# Designing a nanobody against the phenol 2-monooxygenase P2 subunit

The target is the P2 subunit of phenol 2-monooxygenase from Pseudomonas: MSLVFIVLQDNDNARYLVEGIVEDNPQAKVLHQPALIRIEAENRLEIRRDTMEEKFGRTWDVQEMLVDVITIGGNVDEDEERFVLEWKN

The starting nanobody, numbered sequentially rather than by an antibody scheme, is: QVQLQESGGGLVQAGGSLRLSCTTSGLTVSDVNLSWFRQAPGEEREFVGAIYSRIDSTDYADSVKGRFTISRDNAKNTFYLQMNSLKTEDTAVYYCAALYIRLGGPPRLFQYWGQGTQVTVSS

In silico complex, binder last:
Amino acid sequence: MSLVFIVLQDNDNARYLVEGIVEDNPQAKVLHQPALIRIEAENRLEIRRDTMEEKFGRTWDVQEMLVDVITIGGNVDEDEERFVLEWKN
Amino acid sequence: QVQLQESGGGLVQAGGSLRLSCTTSGLTVSDVNLSWFRQAPGEEREFVGAIYSRIDSTDYADSVKGRFTISRDNAKNTFYLQMNSLKTEDTAVYYCAALYIRLGGPPRLFQYWGQGTQVTVSS
Repeated sequence: MSLVFIVLQDNDNARYLVEGIVEDNPQAKVLHQPALIRIEAENRLEIRRDTMEEKFGRTWDVQEMLVDVITIGGNVDEDEERFVLEWKN
Repeated sequence: QVQLQESGGGLVQAGGSLRLSCTTSGLTVSDVNLSWFRQAPGEEREFVGAIYSRIDSTDYADSVKGRFTISRDNAKNTFYLQMNSLKTEDTAVYYCAALYIRLGGPPRLFQYWGQGTQVTVSS
């Protein structure tokens, strides 16, 4: 078992991100800290463009979430449709 | 060219202390978030702690809280992991990893890893 995680700035944008992430990763744990939101999951976190477009109510690209990211734990595999955290070693 | 190099590992008795260093080149240490991870034989990589330089904050795994401290020295381009009250279960290869997010133009994420340093805690 290996934990992957993403840490976001706790702002209005991140609240939509959290909703979309939890919908697609129901096993994930959300931990609130001062000014930060930490989302952890075993083995894999998948962040999907189509889910986020529903949450934001507009077009959304995977790269735009990086404005809100503080750090990550895991290797990144991304394309136009999704951003995936998973350990590859 | 970005490089990270861990040092300071070794053999230490349980209850002892050790300080690891992660020396960086090609990075401005105040612009990156640095994490420490560890991996014991036959186990998967485990988060130890991080320093979030942009917001001047730290975070630690529950298993090391109160025993380990992360700090940095900007003049030496170096991050530290101070490990106190060491236990045999702390035995692992320790890695530093830096995350840089470029926001000018299209945002991009860059990850960098060191090669690791062995810490062995004997009873």

All structures and changes in binding described here are computed predictions, not experimental observations.

Trial 1. The starting nanobody, as the current lead, takes valine in place of Ile55, alanine in place of Leu99 and isoleucine in place of Leu109. On the target, Ile55 touches Leu36, Leu99 meets Thr71 and Ile72, and Leu109 meets Leu66, Ile72 and Phe83. The combination is predicted to be deleterious. No reliable structure of the complex emerges; lost nonpolar surface may be responsible, but no single swap can be blamed.

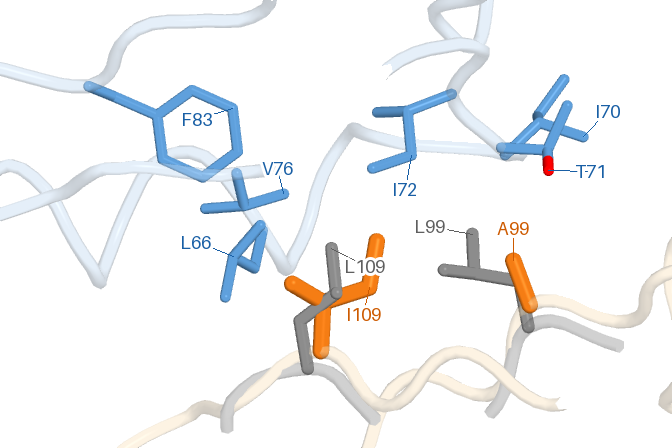
Isoleucine in place of Leu109 and alanine in place of Leu99, with old side chains gray, new ones orange, and target residues, including Leu66, Thr71, Ile72 and Phe83, blue. In every panel, a dashed line is a polar contact in that particular model; the description keeps to bonds found in a majority of the models.

Trial 2. Asparagine in place of Leu103 changes a CDR3 residue that rests on target Val67. The prediction is neutral, and the current lead stays. Asparagine only grazes Val67, while binder Arg54 gains a hydrogen bond to that valine's backbone and binder Pro107 packs against it, perhaps compensating.

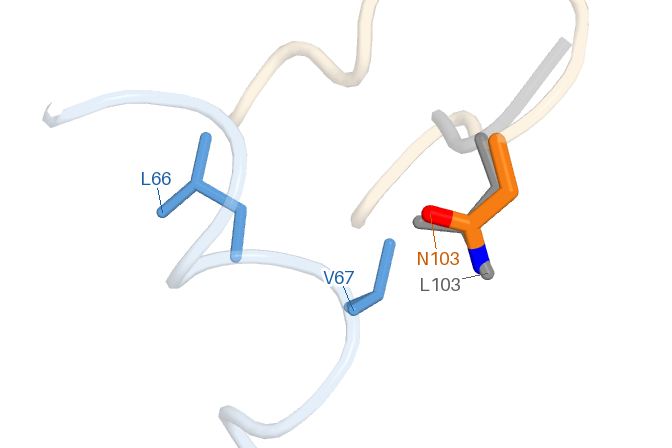
Asparagine in place of Leu103, beside target Leu66 and Val67.

Trial 3. Histidine goes in place of Ile101, a CDR3 residue lying against target Leu66 and Val69. The variant comes out behind in the prediction. Its binding position is uncertain, but a polar ring is probably a poor partner for these aliphatic side chains.

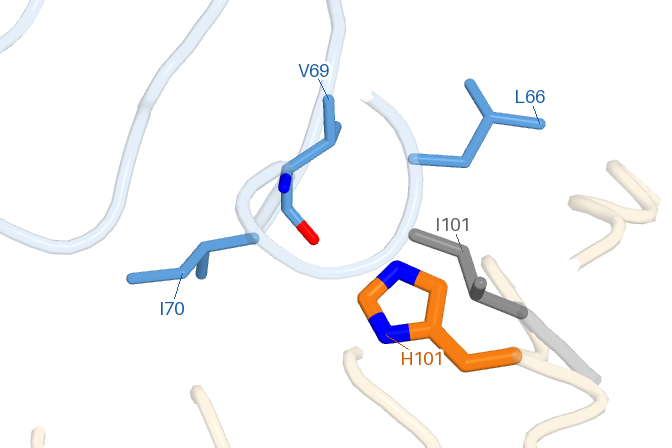
Histidine in place of Ile101, near target Leu66, Val69 and Ile70.

Trial 4. Valine in place of Leu109 shortens the CDR3 side chain that meets target Leu66, Ile72 and Phe83. The swap is predicted to be harmless but is not kept. Valine trades target Ile72 for Val76, and other contacts come and go across the interface. This hydrophobic patch apparently accommodates a smaller aliphatic residue.

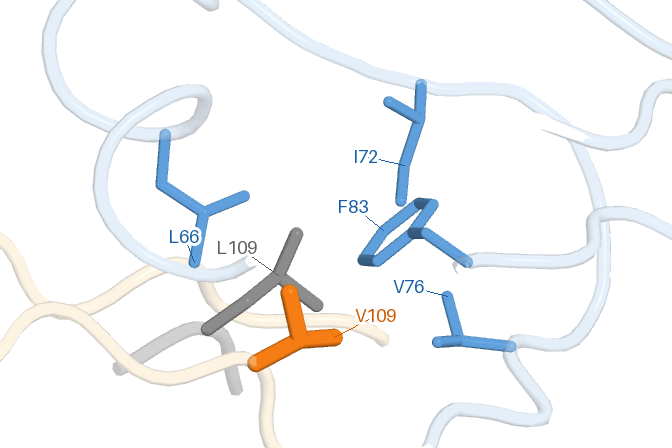
Valine in place of Leu109, among target Leu66, Ile72, Val76 and Phe83.

Trial 5. The binder takes histidine in place of Arg54, leucine in place of Ile101 and arginine in place of Gln111. On the target, Arg54 hydrogen-bonds to the Val69 backbone, Ile101 touches Leu66 and Val69, and Gln111 touches Ile72 and bonds to the Gly74 backbone. Together the swaps are predicted to be strongly deleterious. Broken backbone hydrogen bonds could contribute, but there is no dependable structure to show it.

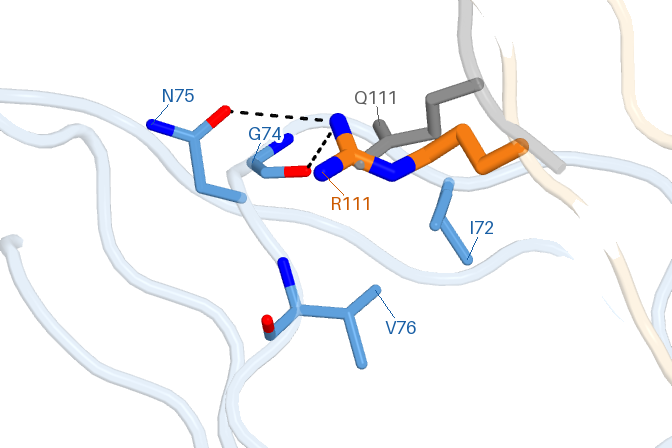
Arginine in place of Gln111, near target Ile72, Gly74, Asn75 and Val76.

Trial 6. Leucine goes in place of Pro107, a CDR3 residue touching target Leu66. The variant comes out level in the prediction, leaving the current lead unchanged. Leucine reaches target Gln63, Glu64 and Val67 as well as Leu66, so wider contact along this helix seems to bring no net benefit.

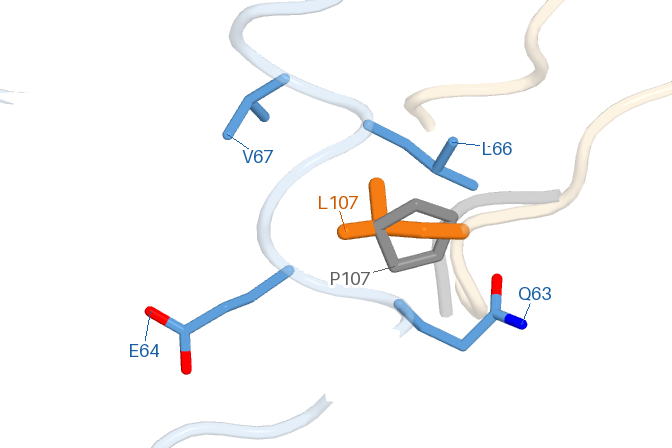
Leucine in place of Pro107, alongside target Gln63, Glu64, Leu66 and Val67.

Trial 7. Glutamate in place of Asp59 lengthens the CDR2 side chain that forms a salt bridge with target Arg38. The swap is predicted to be beneficial and enters the current lead. Glutamate keeps the bridge, packs against Arg38 and hydrogen-bonds to target Gln33. Its extra methylene probably supplies the reach, outweighing hydrogen bonds lost by binder Glu44 and Arg54.

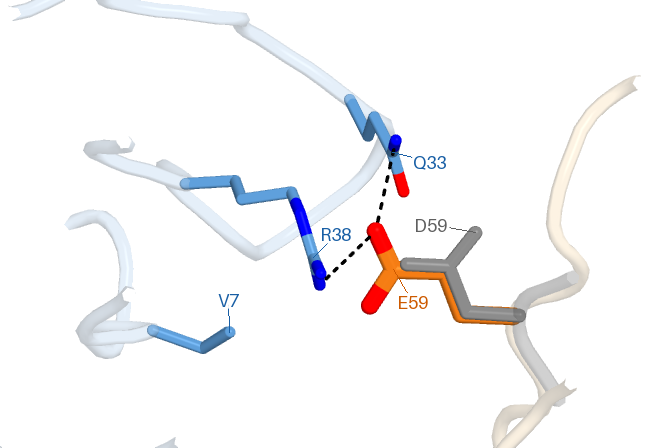
Glutamate in place of Asp59, with target Val7, Gln33 and Arg38.

Trial 8. Tyrosine goes in place of Leu109, which in the current lead touches target Leu66 and Ile72. This is predicted to be harmful. Tyrosine meets target Leu66, Val76 and Phe83 and hydrogen-bonds to Glu78, but leaves Ile72. Valine leaves Ile72 too, without penalty, so the likelier cost is fitting a bulky ring with a polar tip into the patch.

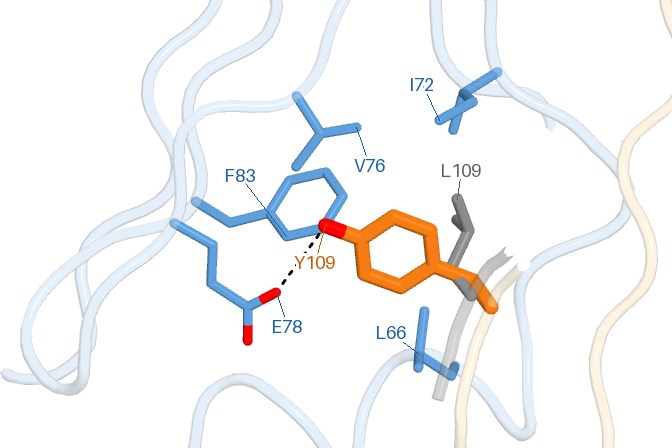
Tyrosine in place of Leu109, among target Leu66, Ile72, Val76, Glu78 and Phe83.

Trial 9. Glutamine in place of Tyr52 changes a CDR2 residue that spans target Leu36, Ile70 and Thr71. In the prediction, the variant comes out behind. Glutamine keeps the latter two contacts but misses Leu36, and framework contacts with target Met1, Ser2 and Phe5 disappear. A flexible amide seems unable to replace the ring's broad surface.

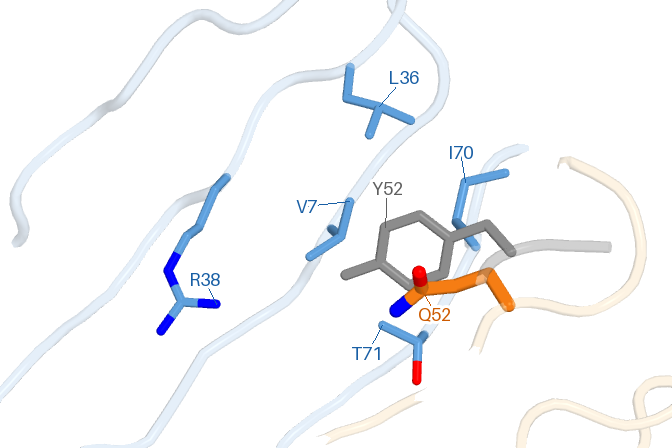
Glutamine in place of Tyr52, near target Leu36, Ile70 and Thr71.

Trial 10. Valine in place of Tyr52 puts a small branched residue where the binder's ring meets target Leu36, Ile70 and Thr71. The swap is predicted to be very harmful. The complex cannot be modelled with confidence, but the result suggests that hydrophobicity without reach is insufficient here.

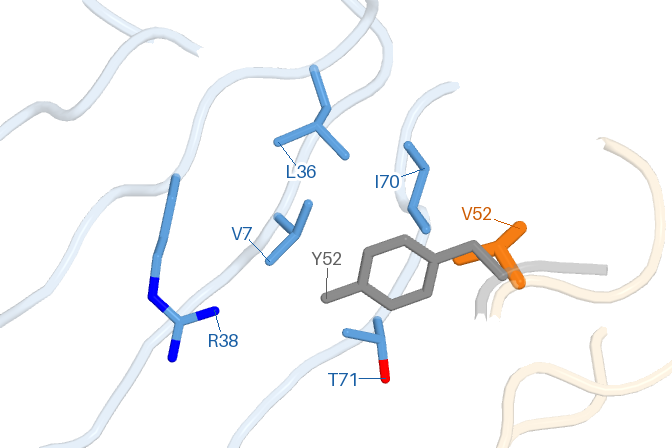
Valine in place of Tyr52, laid onto the earlier design's pose near target Leu36, Ile70 and Thr71.

Trial 11. CDR3 receives valine in place of Ile101, isoleucine in place of Leu103 and phenylalanine in place of Leu109. Between them, the old residues cover target Leu66, Val67, Val69 and Ile72. The design comes out far behind in the prediction, with no trustworthy binding geometry. All the new residues are nonpolar, which suggests that shape matters, though their separate effects are unknown.

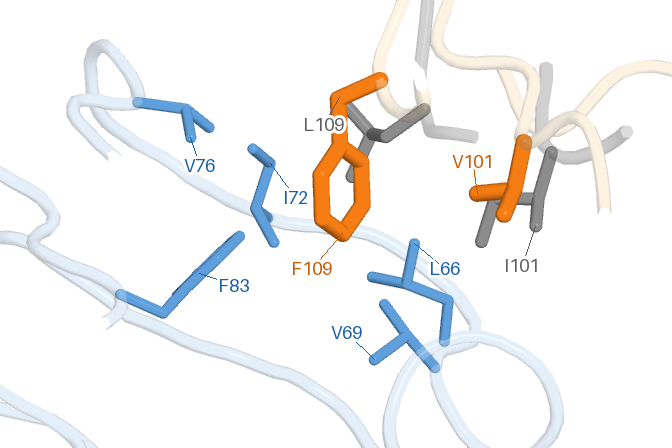
Phenylalanine in place of Leu109 and valine in place of Ile101, near target Leu66, Val69, Ile72 and Phe83.

Trial 12. Asparagine goes in place of Tyr52, the binder's ring against target Leu36, Ile70 and Thr71. The change is predicted to be deleterious. The nanobody shifts, and asparagine touches only Ile70, hydrogen-bonding to its backbone. That bond apparently cannot repay the lost packing, which again includes framework contacts near the target's N-terminus.

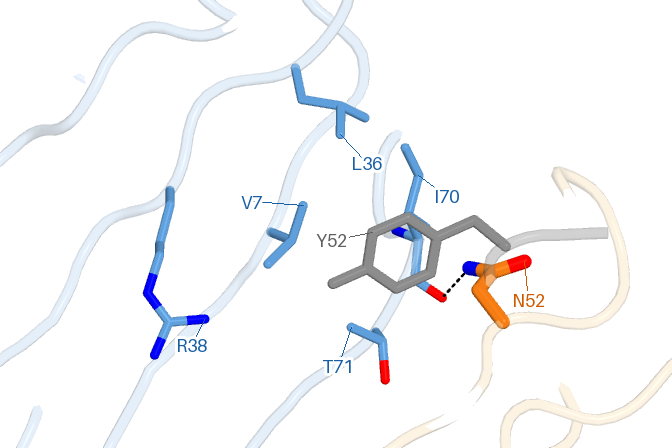
Asparagine in place of Tyr52, near target Leu36, Ile70 and Thr71.

Trial 13. Isoleucine in place of Leu99 moves the branch point of a CDR3 side chain lying on target Thr71 and Ile72. The variant comes out ahead in the prediction and becomes the current lead. Isoleucine has the same partners, while binder Asn33 gains packing against target Ile70 and binder Glu44 hydrogen-bonds to the target's Ser2 backbone. Beta-branching may steady an extended backbone beside the target strand, though the local contacts do not explain the gain.

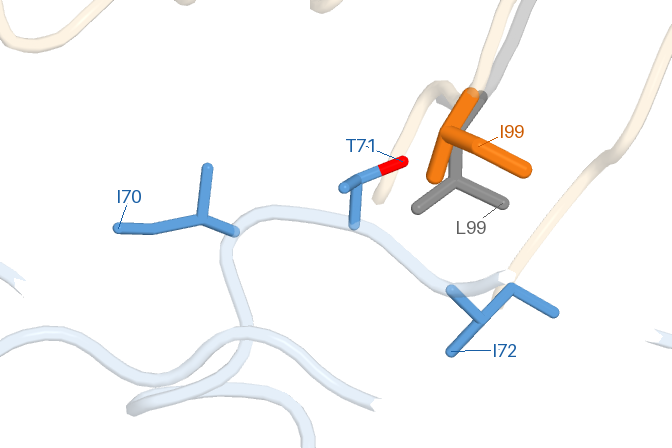
Isoleucine in place of Leu99, beside target Ile70, Thr71 and Ile72.

Trial 14. Valine goes in place of Leu34, a CDR1 residue with no lasting target contact. The swap is predicted to be neutral and is not carried forward. Valine also stays out of the interface, which probably explains the indifference, although neighbouring Asn33 stops packing against target Ile70.

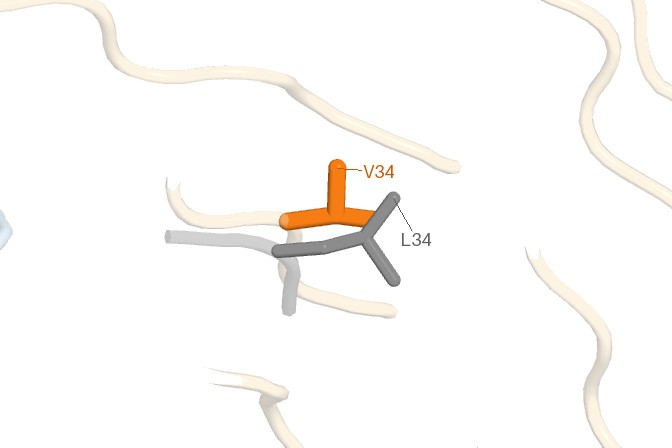
Valine in place of Leu34, with no target residue close enough to draw.

Trial 15. The binder takes aspartate in place of Glu59, aspartate in place of Tyr100 and isoleucine in place of Leu109. Glu59 engages target Gln33 and Arg38, Tyr100 has no steady target partner, and Leu109 touches target Leu66 and Ile72. The set is predicted to be strongly deleterious. Asp59 retains only the salt bridge, while contacts at the other two positions are unchanged. Undoing trial 7 probably contributes, and removing Tyr100 might disturb CDR3, but neither effect is isolated here.

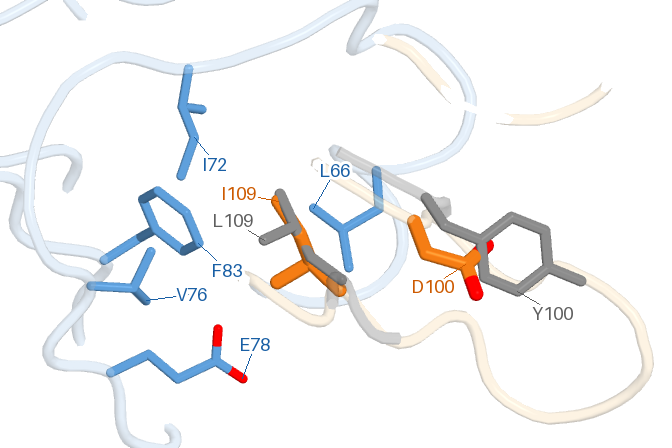
Isoleucine in place of Leu109 and aspartate in place of Tyr100, with target Leu66, Ile72, Glu78 and Phe83.

Trial 16. Aspartate in place of Asn33 changes a CDR1 residue that touches target Ile70 and hydrogen-bonds to its backbone. The prediction puts this variant far behind. Aspartate touches target Ile70 and Thr71 but loses the bond, and some contacts with target Phe5, Gln33 and Arg38 lapse elsewhere. A carboxylate cannot donate a hydrogen bond as an amide does, so it probably leaves an unpaired charge against the backbone.

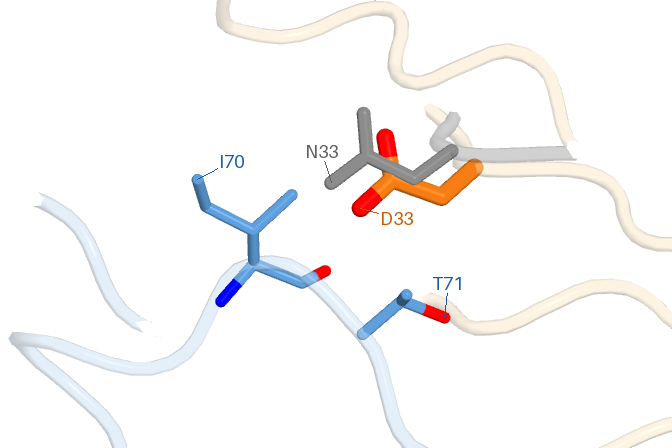
Aspartate in place of Asn33, beside target Ile70 and Thr71.

Trial 17. The binder receives leucine in place of Ser35, alanine in place of Arg102 and tyrosine in place of Leu103. Ser35, in CDR1, just brushes target Thr71; in CDR3, Arg102 has no persistent target contact and Leu103 rests on target Val67. The combination is predicted to be strongly beneficial and becomes the current lead. Leu35 packs against target Phe5, Ala102 stays uninvolved, and Tyr103 skims target Leu66, Val67 and Val69. Binder Ile99 exchanges packing against target Thr71 for a hydrogen bond from its own backbone. Covering Phe5 is a plausible cause, though this trial cannot divide the credit.

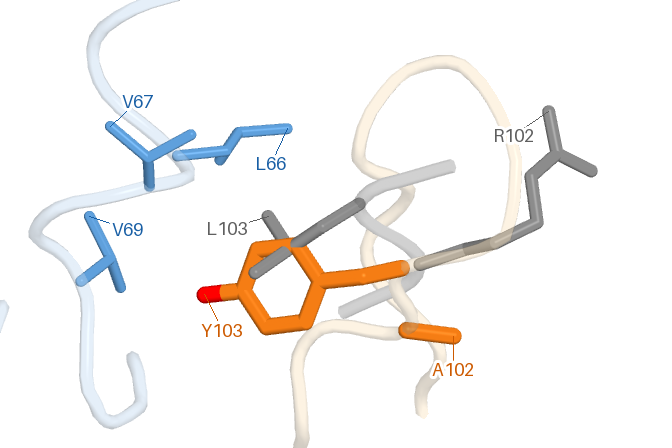
Tyrosine in place of Leu103 and alanine in place of Arg102, near target Leu66, Val67 and Val69.

Trial 18. The binder takes alanine in place of Asn33, valine in place of Tyr52 and glutamine in place of Glu59. On the target, the asparagine bonds to the Ile70 backbone, the tyrosine covers Leu36, Ile70 and Thr71, and the glutamate engages Gln33 and Arg38. These swaps are predicted to be very harmful, and no convincing complex results. Valine alone is costly in trial 10, so any further price of losing the amide or the charge is unknown.

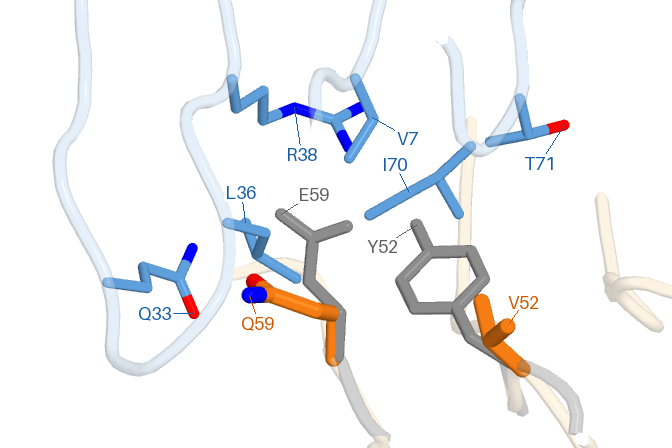
Glutamine in place of Glu59 and valine in place of Tyr52, laid onto the earlier design's pose near target Gln33, Leu36, Arg38 and Ile70.

Trial 19. Serine in place of Leu35 restores the binder's original residue where leucine meets target Phe5. The variant comes out far behind in the prediction. Serine leaves Phe5 and scarcely reaches target Thr71, and binder Ile99 loses its backbone hydrogen bond. Because Ala102 and Tyr103 remain, this isolates Leu35 as a major contributor, probably by filling space beside Phe5 and helping to seat CDR3.

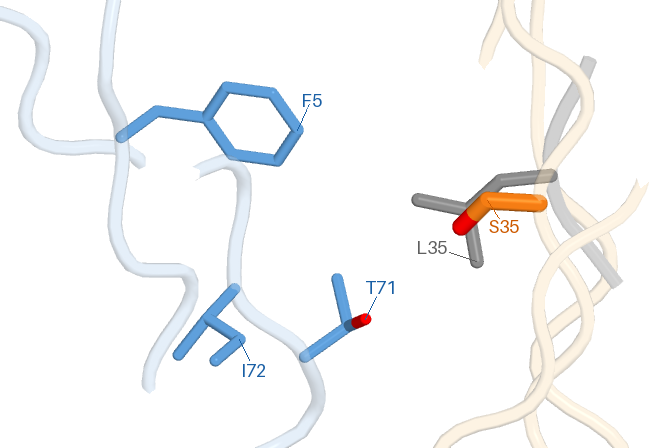
Serine in place of Leu35, with target Phe5, Thr71 and Ile72.

The best design overall comes from trial 17 and is far ahead of the start in the prediction. It carries Leu35, Glu59, Ile99, Ala102 and Tyr103: QVQLQESGGGLVQAGGSLRLSCTTSGLTVSDVNLLWFRQAPGEEREFVGAIYSRIDSTEYADSVKGRFTISRDNAKNTFYLQMNSLKTEDTAVYYCAAIYIAYGGPPRLFQYWGQGTQVTVSS

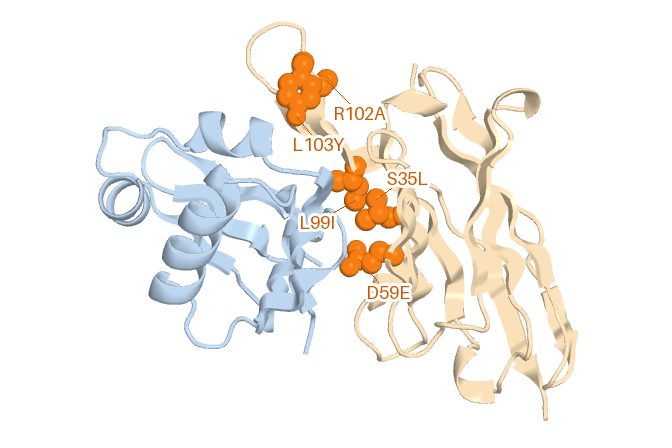
The final complex, with the target pale blue, the binder pale orange and side chains that differ from the start as orange spheres.

The predictions favor a binder that covers the target's hydrophobic strand residues and adds a few well-placed polar bonds. They prefer leucine at binder position 35 against target Phe5, a broad aromatic side chain at 52 across target Leu36, Ile70 and Thr71, and isoleucine at 99 against target Ile72. The favored polar anchors are asparagine at 33, bonded to the target's Ile70 backbone, and glutamate at 59, long enough to reach both target Arg38 and Gln33. Aliphatic residues at 101 and 109 suit the patch around target Leu66, Val69 and Ile72. Binder framework residues Phe37, Arg45, Phe47 and Trp113 cover target Phe5 and Trp87, although no trial varies them.

The predictions disfavor small or amide side chains at binder position 52, aspartate at 33, serine at 35, histidine at 101 and tyrosine at 109. Positions 34, 103 and 107 tolerate the single swaps tried, and added contacts alone do not ensure better predicted binding.